A binder for this site on the DUF4274 domain-containing protein from Bacteroidota has to cover aromatic and methionine side chains that lie among acidic and small polar groups. The problem is to bury the greasy surfaces without leaving their polar neighbours short of partners.

Target: MKTEIDILSDRELEIWDYAESQNGTMDFVTEKLSTEGIFEQYRNIHRSYLELYLRIDNEAAKLEILKRLIFLNWYALVEPNCYTRIEDLDKETVSKSYSILNQYLINGKIDTEFRWMLYFYSSWDYTILPFSENKLEALTTFVKDVETSISSYPKNQLPKGVMDNRGQMGIYWISMSVEKKFDKRKPNE

The starting design, a 67-residue minibinder: MKKKKYWKLDMRASGPLNVPVIDPNGLTFEEYLELLEELAEEVKDDPDVYKVVLAEIRRVREIVEKQ

Predicted complex (target, then binder):
């Protein structure tokens, strides 16, 4: 039986596969995704993650949903929507997800994985501080005071399968782990 | 410790960070890739941002090669 969280990540992957098959200039792809309602579908998925978080009691599932919510908030702001598939996430959903994250920080409910993910996102603090400053003190302090030594990005490839079926977040972190030894590959070098 | 340069949610807002955002509007993927390569050189000293820009460069190169 598929869980509700797995249904949401399957919907993310359907959008990902569809958008991956599109050809054209960045403007053409963006306009096509907009016209076909793809961005609205992703806004609905993001909102559905929050609704599911609020409805369920399983603490491990709630932490996973929160990780996905925060990833999507960040990713929507740092790469072009023609290949993130995300445009204009619902501001109330974004704000609520950051309020929840702030409580997790206060209560010490952040696991090792989420801590290095949050450290990583904090390098783009403009994705968080506009929502947190003067409102969410623990989150604001975390973003401003992040230390590289204890929350660092994983040095090696992630364990096999650890990012499977985690929506676009899983795809992203797999891509970040692969082929570190090819940093020197540049044209004409 | 100084604040890192970051992508901006709203470049013209009065917020504490004023980091340029690469606007993809009007660009081909090849033109966007060229701007990403320039950005990589600008952020080379920030290892977290640099890794993200390099990963994005890889993904955009694949798109360019397919087209």
């Amino acid at each position: 039986m598929k869980t509700e969280i797995d249904i949401l990540s399957d919907r993310e992957l359907e959008i990902w596969d569809y958008a991956e098959s599109q050809n054209g200039t960045m403007d053409f792809v963006t306009e096509k995704l907009s016209t076909e309602g793809i961005f609205e579908q992703y806004r609905n998925i993001h909102r559905s993650y929050l609704e599911l978080y609020l409805r369920i009691d399983n603490e491990a599932a709630k932490l996973e949903i929160l990780k996905r919510l925060i990833f999507l908030n960040w990713y929507a702001l740092v790469e072009p929507n023609c290949y993130t598939r995300i445009e204009d996430l619902d501001k109330e959903t974004v704000s609520k997800s950051y309020s929840i994250l702030n409580q997790y920080l206060i209560n010490g409910k952040i696991d090792t994985e989420f801590r290095w993910m949050l450290y990583f996102y904090s390098s783009w603090d403009y994705t968080i501080l506009p929502f947190s400053e003067n409102k969410l003190e623990a989150l604001t302090t975390f973003v401003k005071d992040v230390e590289t030594s204890i929350s660092s990005y994983p040095k090696n490839q992630l364990p096999k399968g650890v990012m499977d079926n985690r929506g676009q977040m899983g795809i992203y972190w797999i891509s970040m782990s692969v082929e570190k030894k090819f940093d020197k590959r540049k044209p004409n070098e | 410790m100084k604040k890192k340069k970051y992508w901006k949610l709203d470049m013209r807002a009065s917020g504490p960070l004023n980091v340029p955002v690469i606007d993809p509007n009007g660009l081909t993927f090849e033109e966007y890739l060229e701007l990403l390569e320039e950005l990589a050189e600008e952020v080379k000293d920030d290892p977290d941002v640099y890794k993200v820009v390099l990963a994005e460069i890889r993904r955009v190169r694949e798109i360019v090669e397919k087209q």

All structures and binding effects here come from computation, not measurement. Each variant is compared with its parent, the best design up to that point. Target residues are identified as such; all others belong to the binder.

## T28I

For the T28I variant, predicted affinity declines sharply. Loop residue Thr28 only grazes target Thr25 and Met26, and the variant cannot be placed reliably. Such light contact does not explain the loss, though the threonine hydroxyl may help cap helix 1.

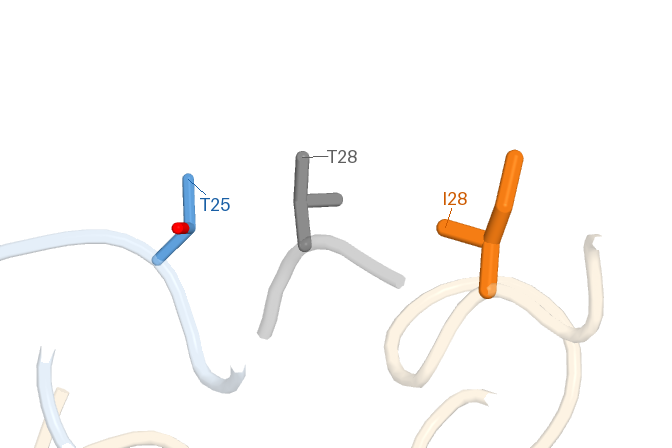
T28I overlaid on the parent's pose near target Thr25, with the old side chain gray, the new one orange and target residues blue. These views use one predicted model apiece and draw its polar contacts as dashes; some don't hold up in repeat predictions, and the text doesn't count them.

## R61K

If R61K is made, binding is predicted to be comparable. Arg61 in helix 2 brushes target Arg185, whereas Lys61 has no lasting contact and the binder shifts. The change preserves charge at an apparently peripheral position and is not kept.

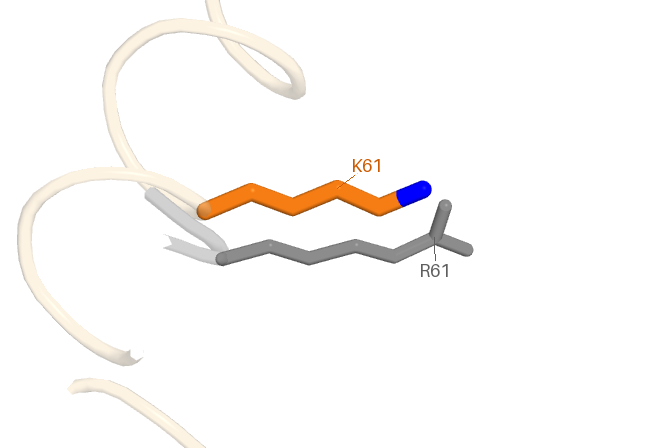
R61K, with the parent overlaid on the new pose and no target residue close enough to draw.

## Y6W+K8M

Y6W+K8M takes modelled binding down from the parent. Neither loop residue has a steady target contact beforehand, and no dependable pose emerges afterwards. The contacts offer no explanation, and neither change can be singled out.

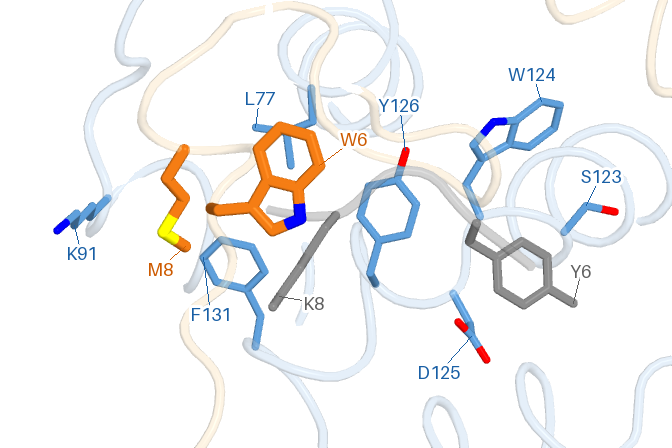
Y6W+K8M overlaid on the parent's pose, with target residues including Leu77, Trp124 and Tyr126.

## Y32S

The computed verdict on Y32S is strongly detrimental. Tyr32 in helix 1 rests against target Met26 and Pro80; with serine, the binder's placement becomes uncertain. A small polar side chain probably cannot replace the ring's cover over this nonpolar patch.

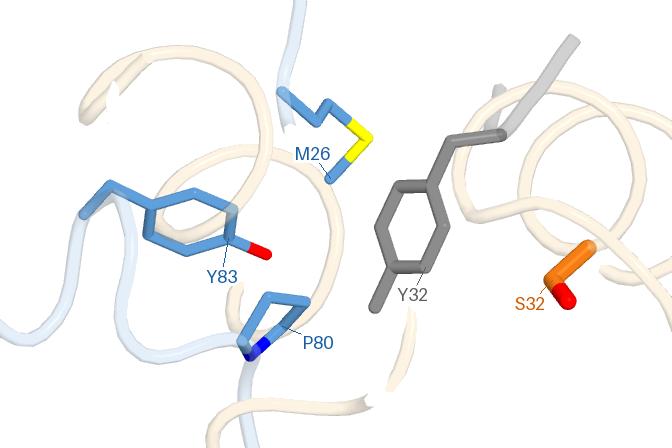
Y32S overlaid on the parent's pose, beside target Met26, Pro80 and Tyr83.

## T28D+Y32Q

For T28D+Y32Q, predicted affinity declines. The pair replaces both the threonine near target Thr25 and the ring against target Met26 and Pro80, and yields no reliable pose. This fits a preference for an aromatic residue at position 32, although Asp28 may also contribute.

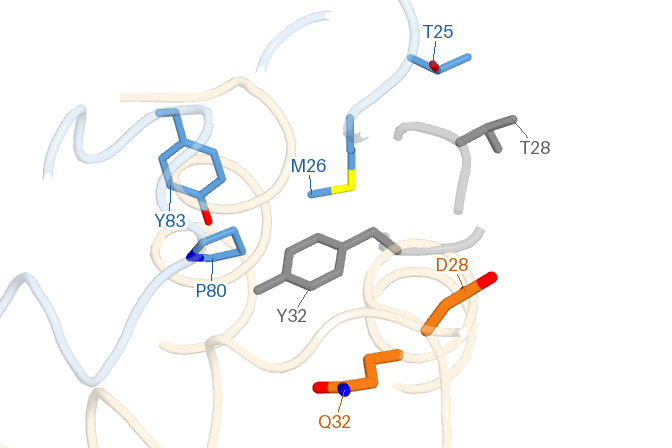
T28D+Y32Q overlaid on the parent's pose, beside target Thr25, Met26, Pro80 and Tyr83.

## N25K+A55G

With N25K+A55G, binding is expected to be far better. Loop position 25 skims target Asp27 both before and after. In helix 2, Ala55 lies against target Met176, while Gly55 only brushes target Ser175 and Met176. The binder shifts, bringing Ala13, Phe29 and Arg58 against target Tyr126, Val29 and Ser175, respectively, while Lys66 loses its salt bridge to target Glu20.

Glycine may let the helix settle differently, and lysine may suit the nearby acid, but their effects cannot be separated. This variant becomes the parent.

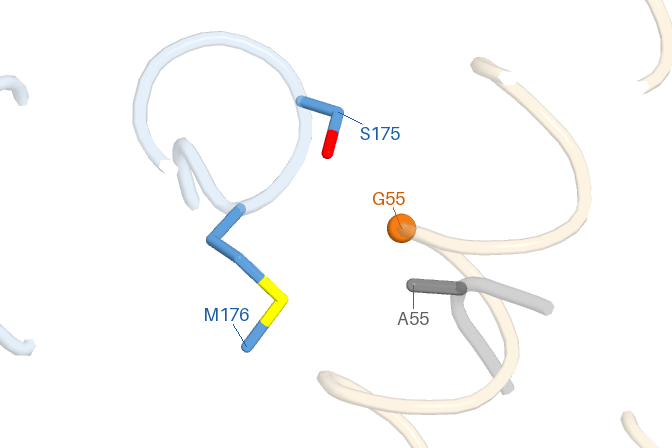
A55G beside target Ser175 and Met176.

## L54K+R59E

L54K+R59E sends predicted binding far below the parent. In helix 2, Leu54 contacts target Phe182, while Arg59 forms a salt bridge with target Glu79 and hydrogen bonds with target Tyr75 and Ser175. The variant has no trustworthy pose. An acid facing an acid is a plausible cause, as is a charge at a hydrophobic contact.

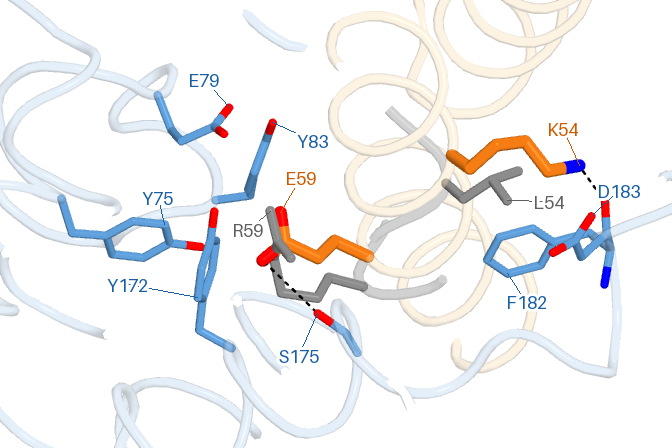
L54K+R59E among target residues including Tyr75, Glu79, Ser175 and Phe182.

## L17V+I57K

L17V+I57K is computed to be detrimental. Loop residue 17 stays against target Ser123 but trades target Trp124 for Ile150. In helix 2, Ile57 meets target Phe182, whereas Lys57 finds no steady partner. Either loss of aromatic contact could outweigh gains elsewhere, such as Tyr32 reaching target Tyr83.

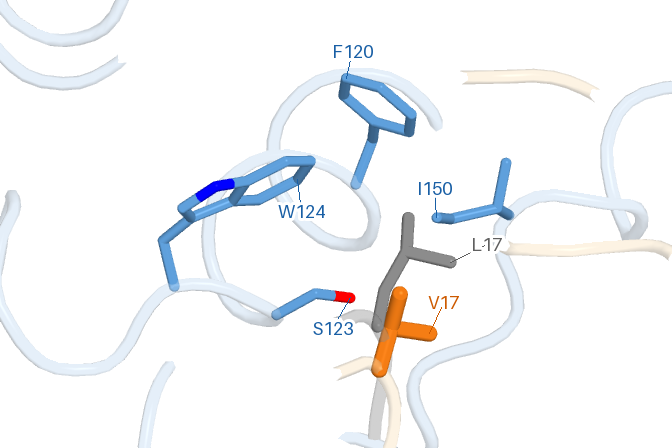
L17V beside target Phe120, Ser123, Trp124 and Ile150.

## F29Y+R59V

For F29Y+R59V, modelled affinity falls steeply. In helix 1, Tyr29 adds a hydrogen bond to the backbone of target Cys82 but lacks Phe29's contacts with target Gln22 and Val29. Val59 touches target Tyr83 and gives up arginine's entire polar network. Both variants that remove Arg59 fare badly, which suggests it matters, though neither isolates it.

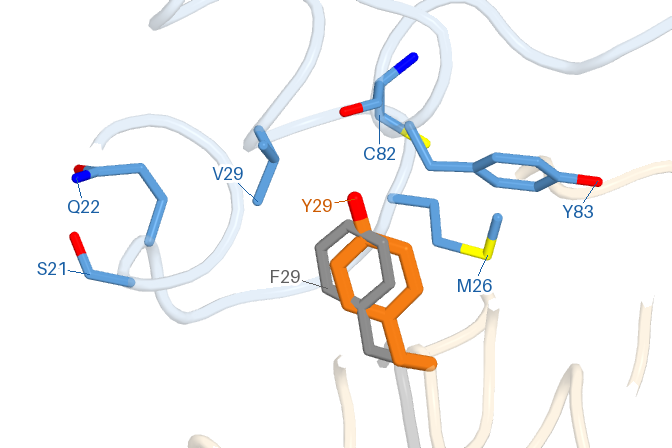
F29Y among target residues including Gln22, Met26, Val29, Cys82 and Tyr83.

## M11W

If M11W is made, predicted binding is comparable. Neither methionine nor tryptophan at this loop position holds a target contact, so the larger ring apparently has nothing to bury against. The parent stays.

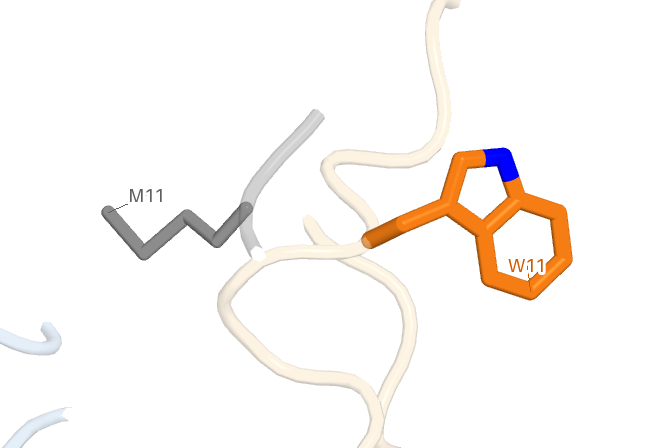
M11W, with the parent overlaid on the new pose and no target residue within drawing range.

## E56R

E56R moves predicted binding up from the parent. Glu56 in helix 2 hydrogen-bonds to target Tyr83 but puts its negative charge beside target Glu79. Arg56 gives up that bond and forms a salt bridge with the same glutamate, so turning repulsion into attraction is the likely benefit. Arg12, Pro16 and Tyr32 also gain contacts with target Tyr126, Ser123 and Tyr83, respectively. The change is carried forward.

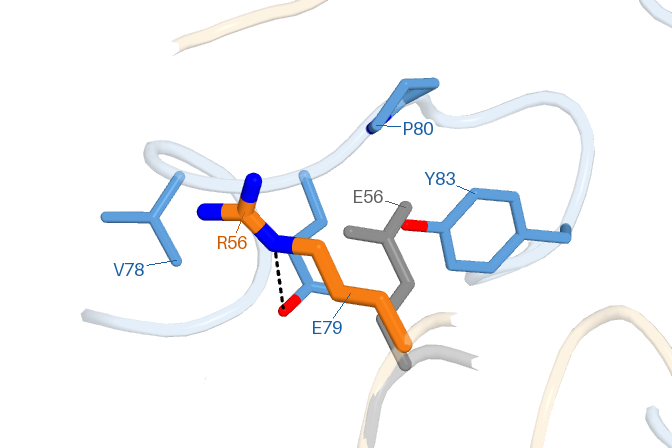
E56R beside target Val78, Glu79, Pro80 and Tyr83.

## L9K+M11P

The computed verdict on L9K+M11P is beneficial. Neither loop position steadily contacts the target, in parent or variant. Nearby Arg12, however, gains hydrogen bonds to target Tyr126 and the backbone of target Leu77, and Asp48 gains one to the backbone of target Ile150. The effect seems indirect: proline may stiffen the loop, or lysine may suit an exposed position. Both changes join the parent.

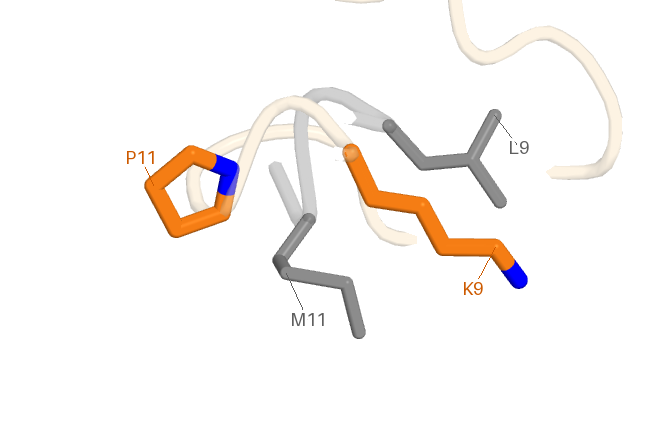
L9K+M11P, with no target residue near enough to show.

## D48E+I63P

For D48E+I63P, predicted affinity drops heavily. Early in helix 2, Asp48 hydrogen-bonds with target Ser149, Ile150 and Ser151, while the longer Glu48 hardly meets the last of these. Later in the helix, Ile63 sits against target Trp16, Gln22 and Tyr83; Pro63 keeps none of these contacts, and the binder shifts. Proline may also disrupt the helix, but either change could be responsible.

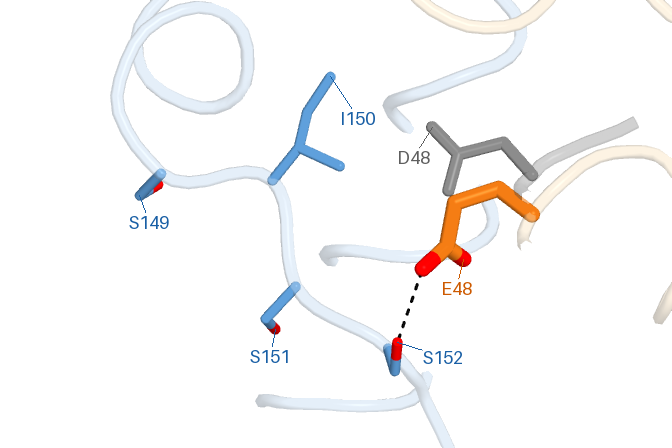
D48E beside target Ser149, Ile150, Ser151 and Ser152.

## P47L

With P47L, binding is expected to be much the same. Pro47 in helix 2 makes only glancing contact with target Ser151, and Leu47 has no stable partner. The added hydrophobic surface seems to go unused, and proline stays.

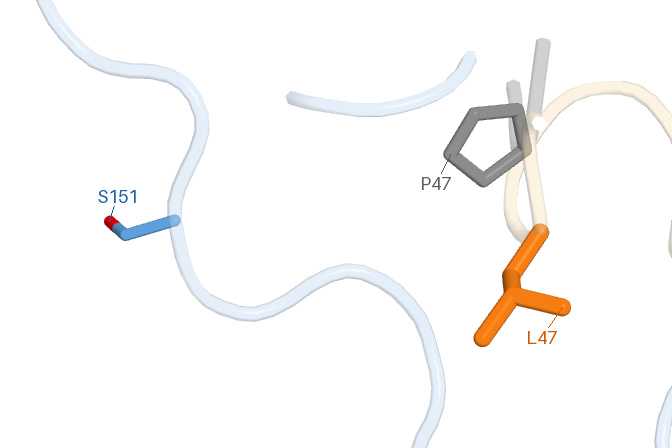
P47L near target Ser151.

## K51I

K51I leaves modelled binding level with the parent. Lys51 in helix 2 hydrogen-bonds to the backbone of target Ser151 and Tyr153. Ile51 loses those bonds, keeps contact with target Met176 and adds target Val178, while Asp48 sheds some hydrogen bonds. Nonpolar contact may offset the polar losses. The change is not kept.

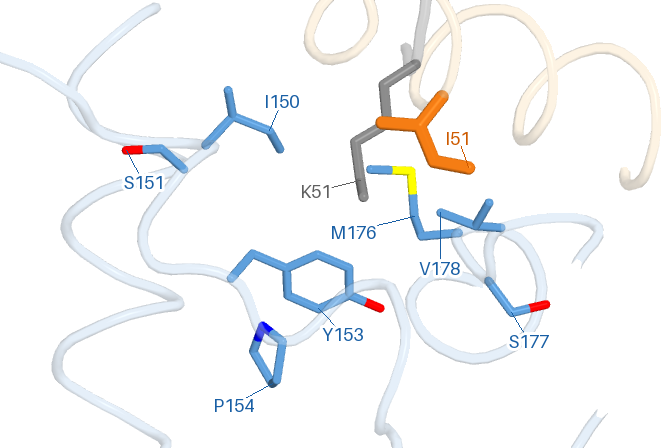
K51I among target residues including Ser151, Tyr153, Met176 and Val178.

## K51R

K51R is computed to be inconsequential. Arg51 retains a hydrogen bond to target Tyr153 and contact with target Met176, but lets go of target Ser151. Asp48 again loses hydrogen bonds, while Leu17 and Val19 reach target Phe120 and Trp124. The exchange appears even, and lysine remains.

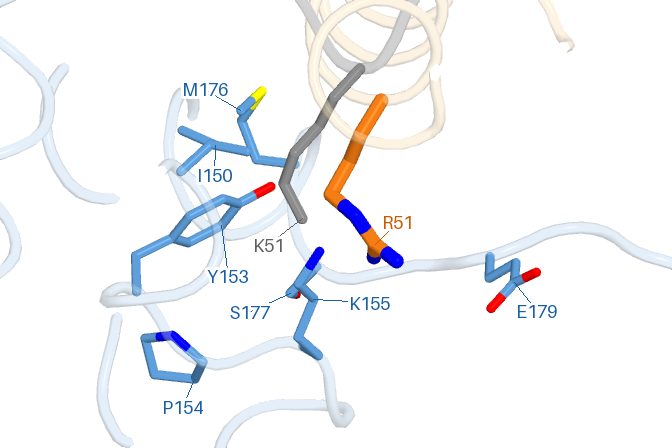
K51R among target residues including Tyr153, Pro154 and Met176.

## P47Y

For the P47Y variant, predicted affinity holds steady. Where proline grazes target Ser151, Tyr47 lies against target Lys155 and hydrogen-bonds to its backbone. Asp48 and Lys51 lose hydrogen bonds around target Ile150 and Ser151, which may cancel that gain. The parent is retained.

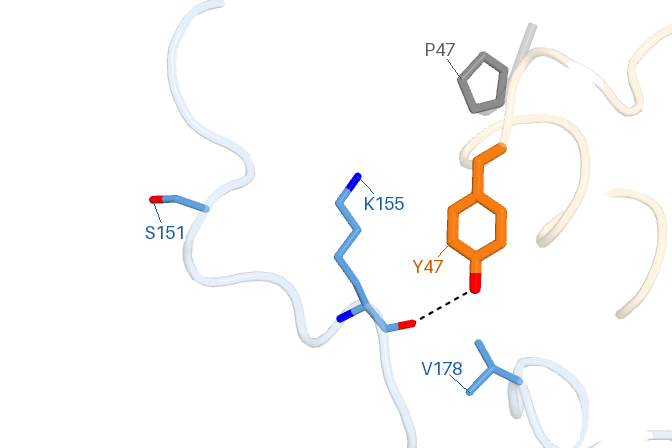
P47Y beside target Ser151, Lys155 and Val178.

## What the target asks of a binder

The best design overall carries L9K+M11P+N25K+A55G+E56R. It is predicted to bind far better than the start, with a confidently modelled interface.

Its sequence: MKKKKYWKKDPRASGPLNVPVIDPKGLTFEEYLELLEELAEEVKDDPDVYKVVLGRIRRVREIVEKQ

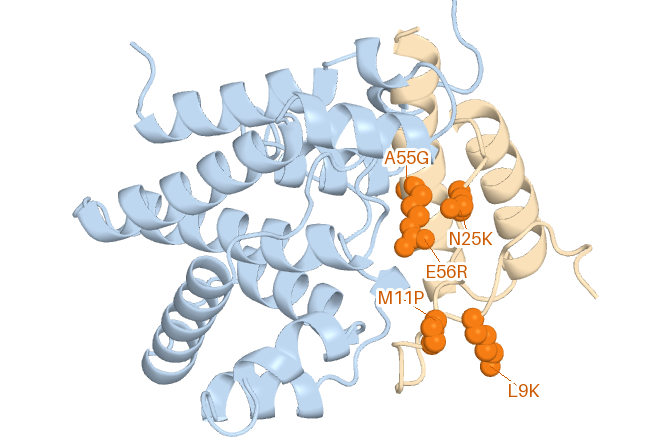
The final complex, with the target pale blue, the binder pale orange and side chains that differ from the start as orange spheres.

The predictions favor positive charge facing target Glu79, supplied by Arg56 and Arg59, with the cleanest evidence at position 56. They also favor aromatic cover over target Met26 and Tyr83, from Tyr32 and probably Phe29. Nonpolar side chains carry much of the remaining interface: Leu17 and Val52 at target Trp124, and Val60 and Ile63 at target Tyr83. Asp48 and Arg12 add hydrogen bonds around target Ser151 and Tyr126, respectively.

Lys25 with Gly55, and Lys9 with Pro11, are favored as pairs, with individual contributions unresolved. Positions 47, 51 and 61 tolerate the alternatives tried without predicted gain. The models argue against an acid beside target Glu79, a small polar residue at 32 and isoleucine at 28. On the weaker evidence of paired changes, they also discourage lysine at 54 or 57, near target Phe182, and proline at 63.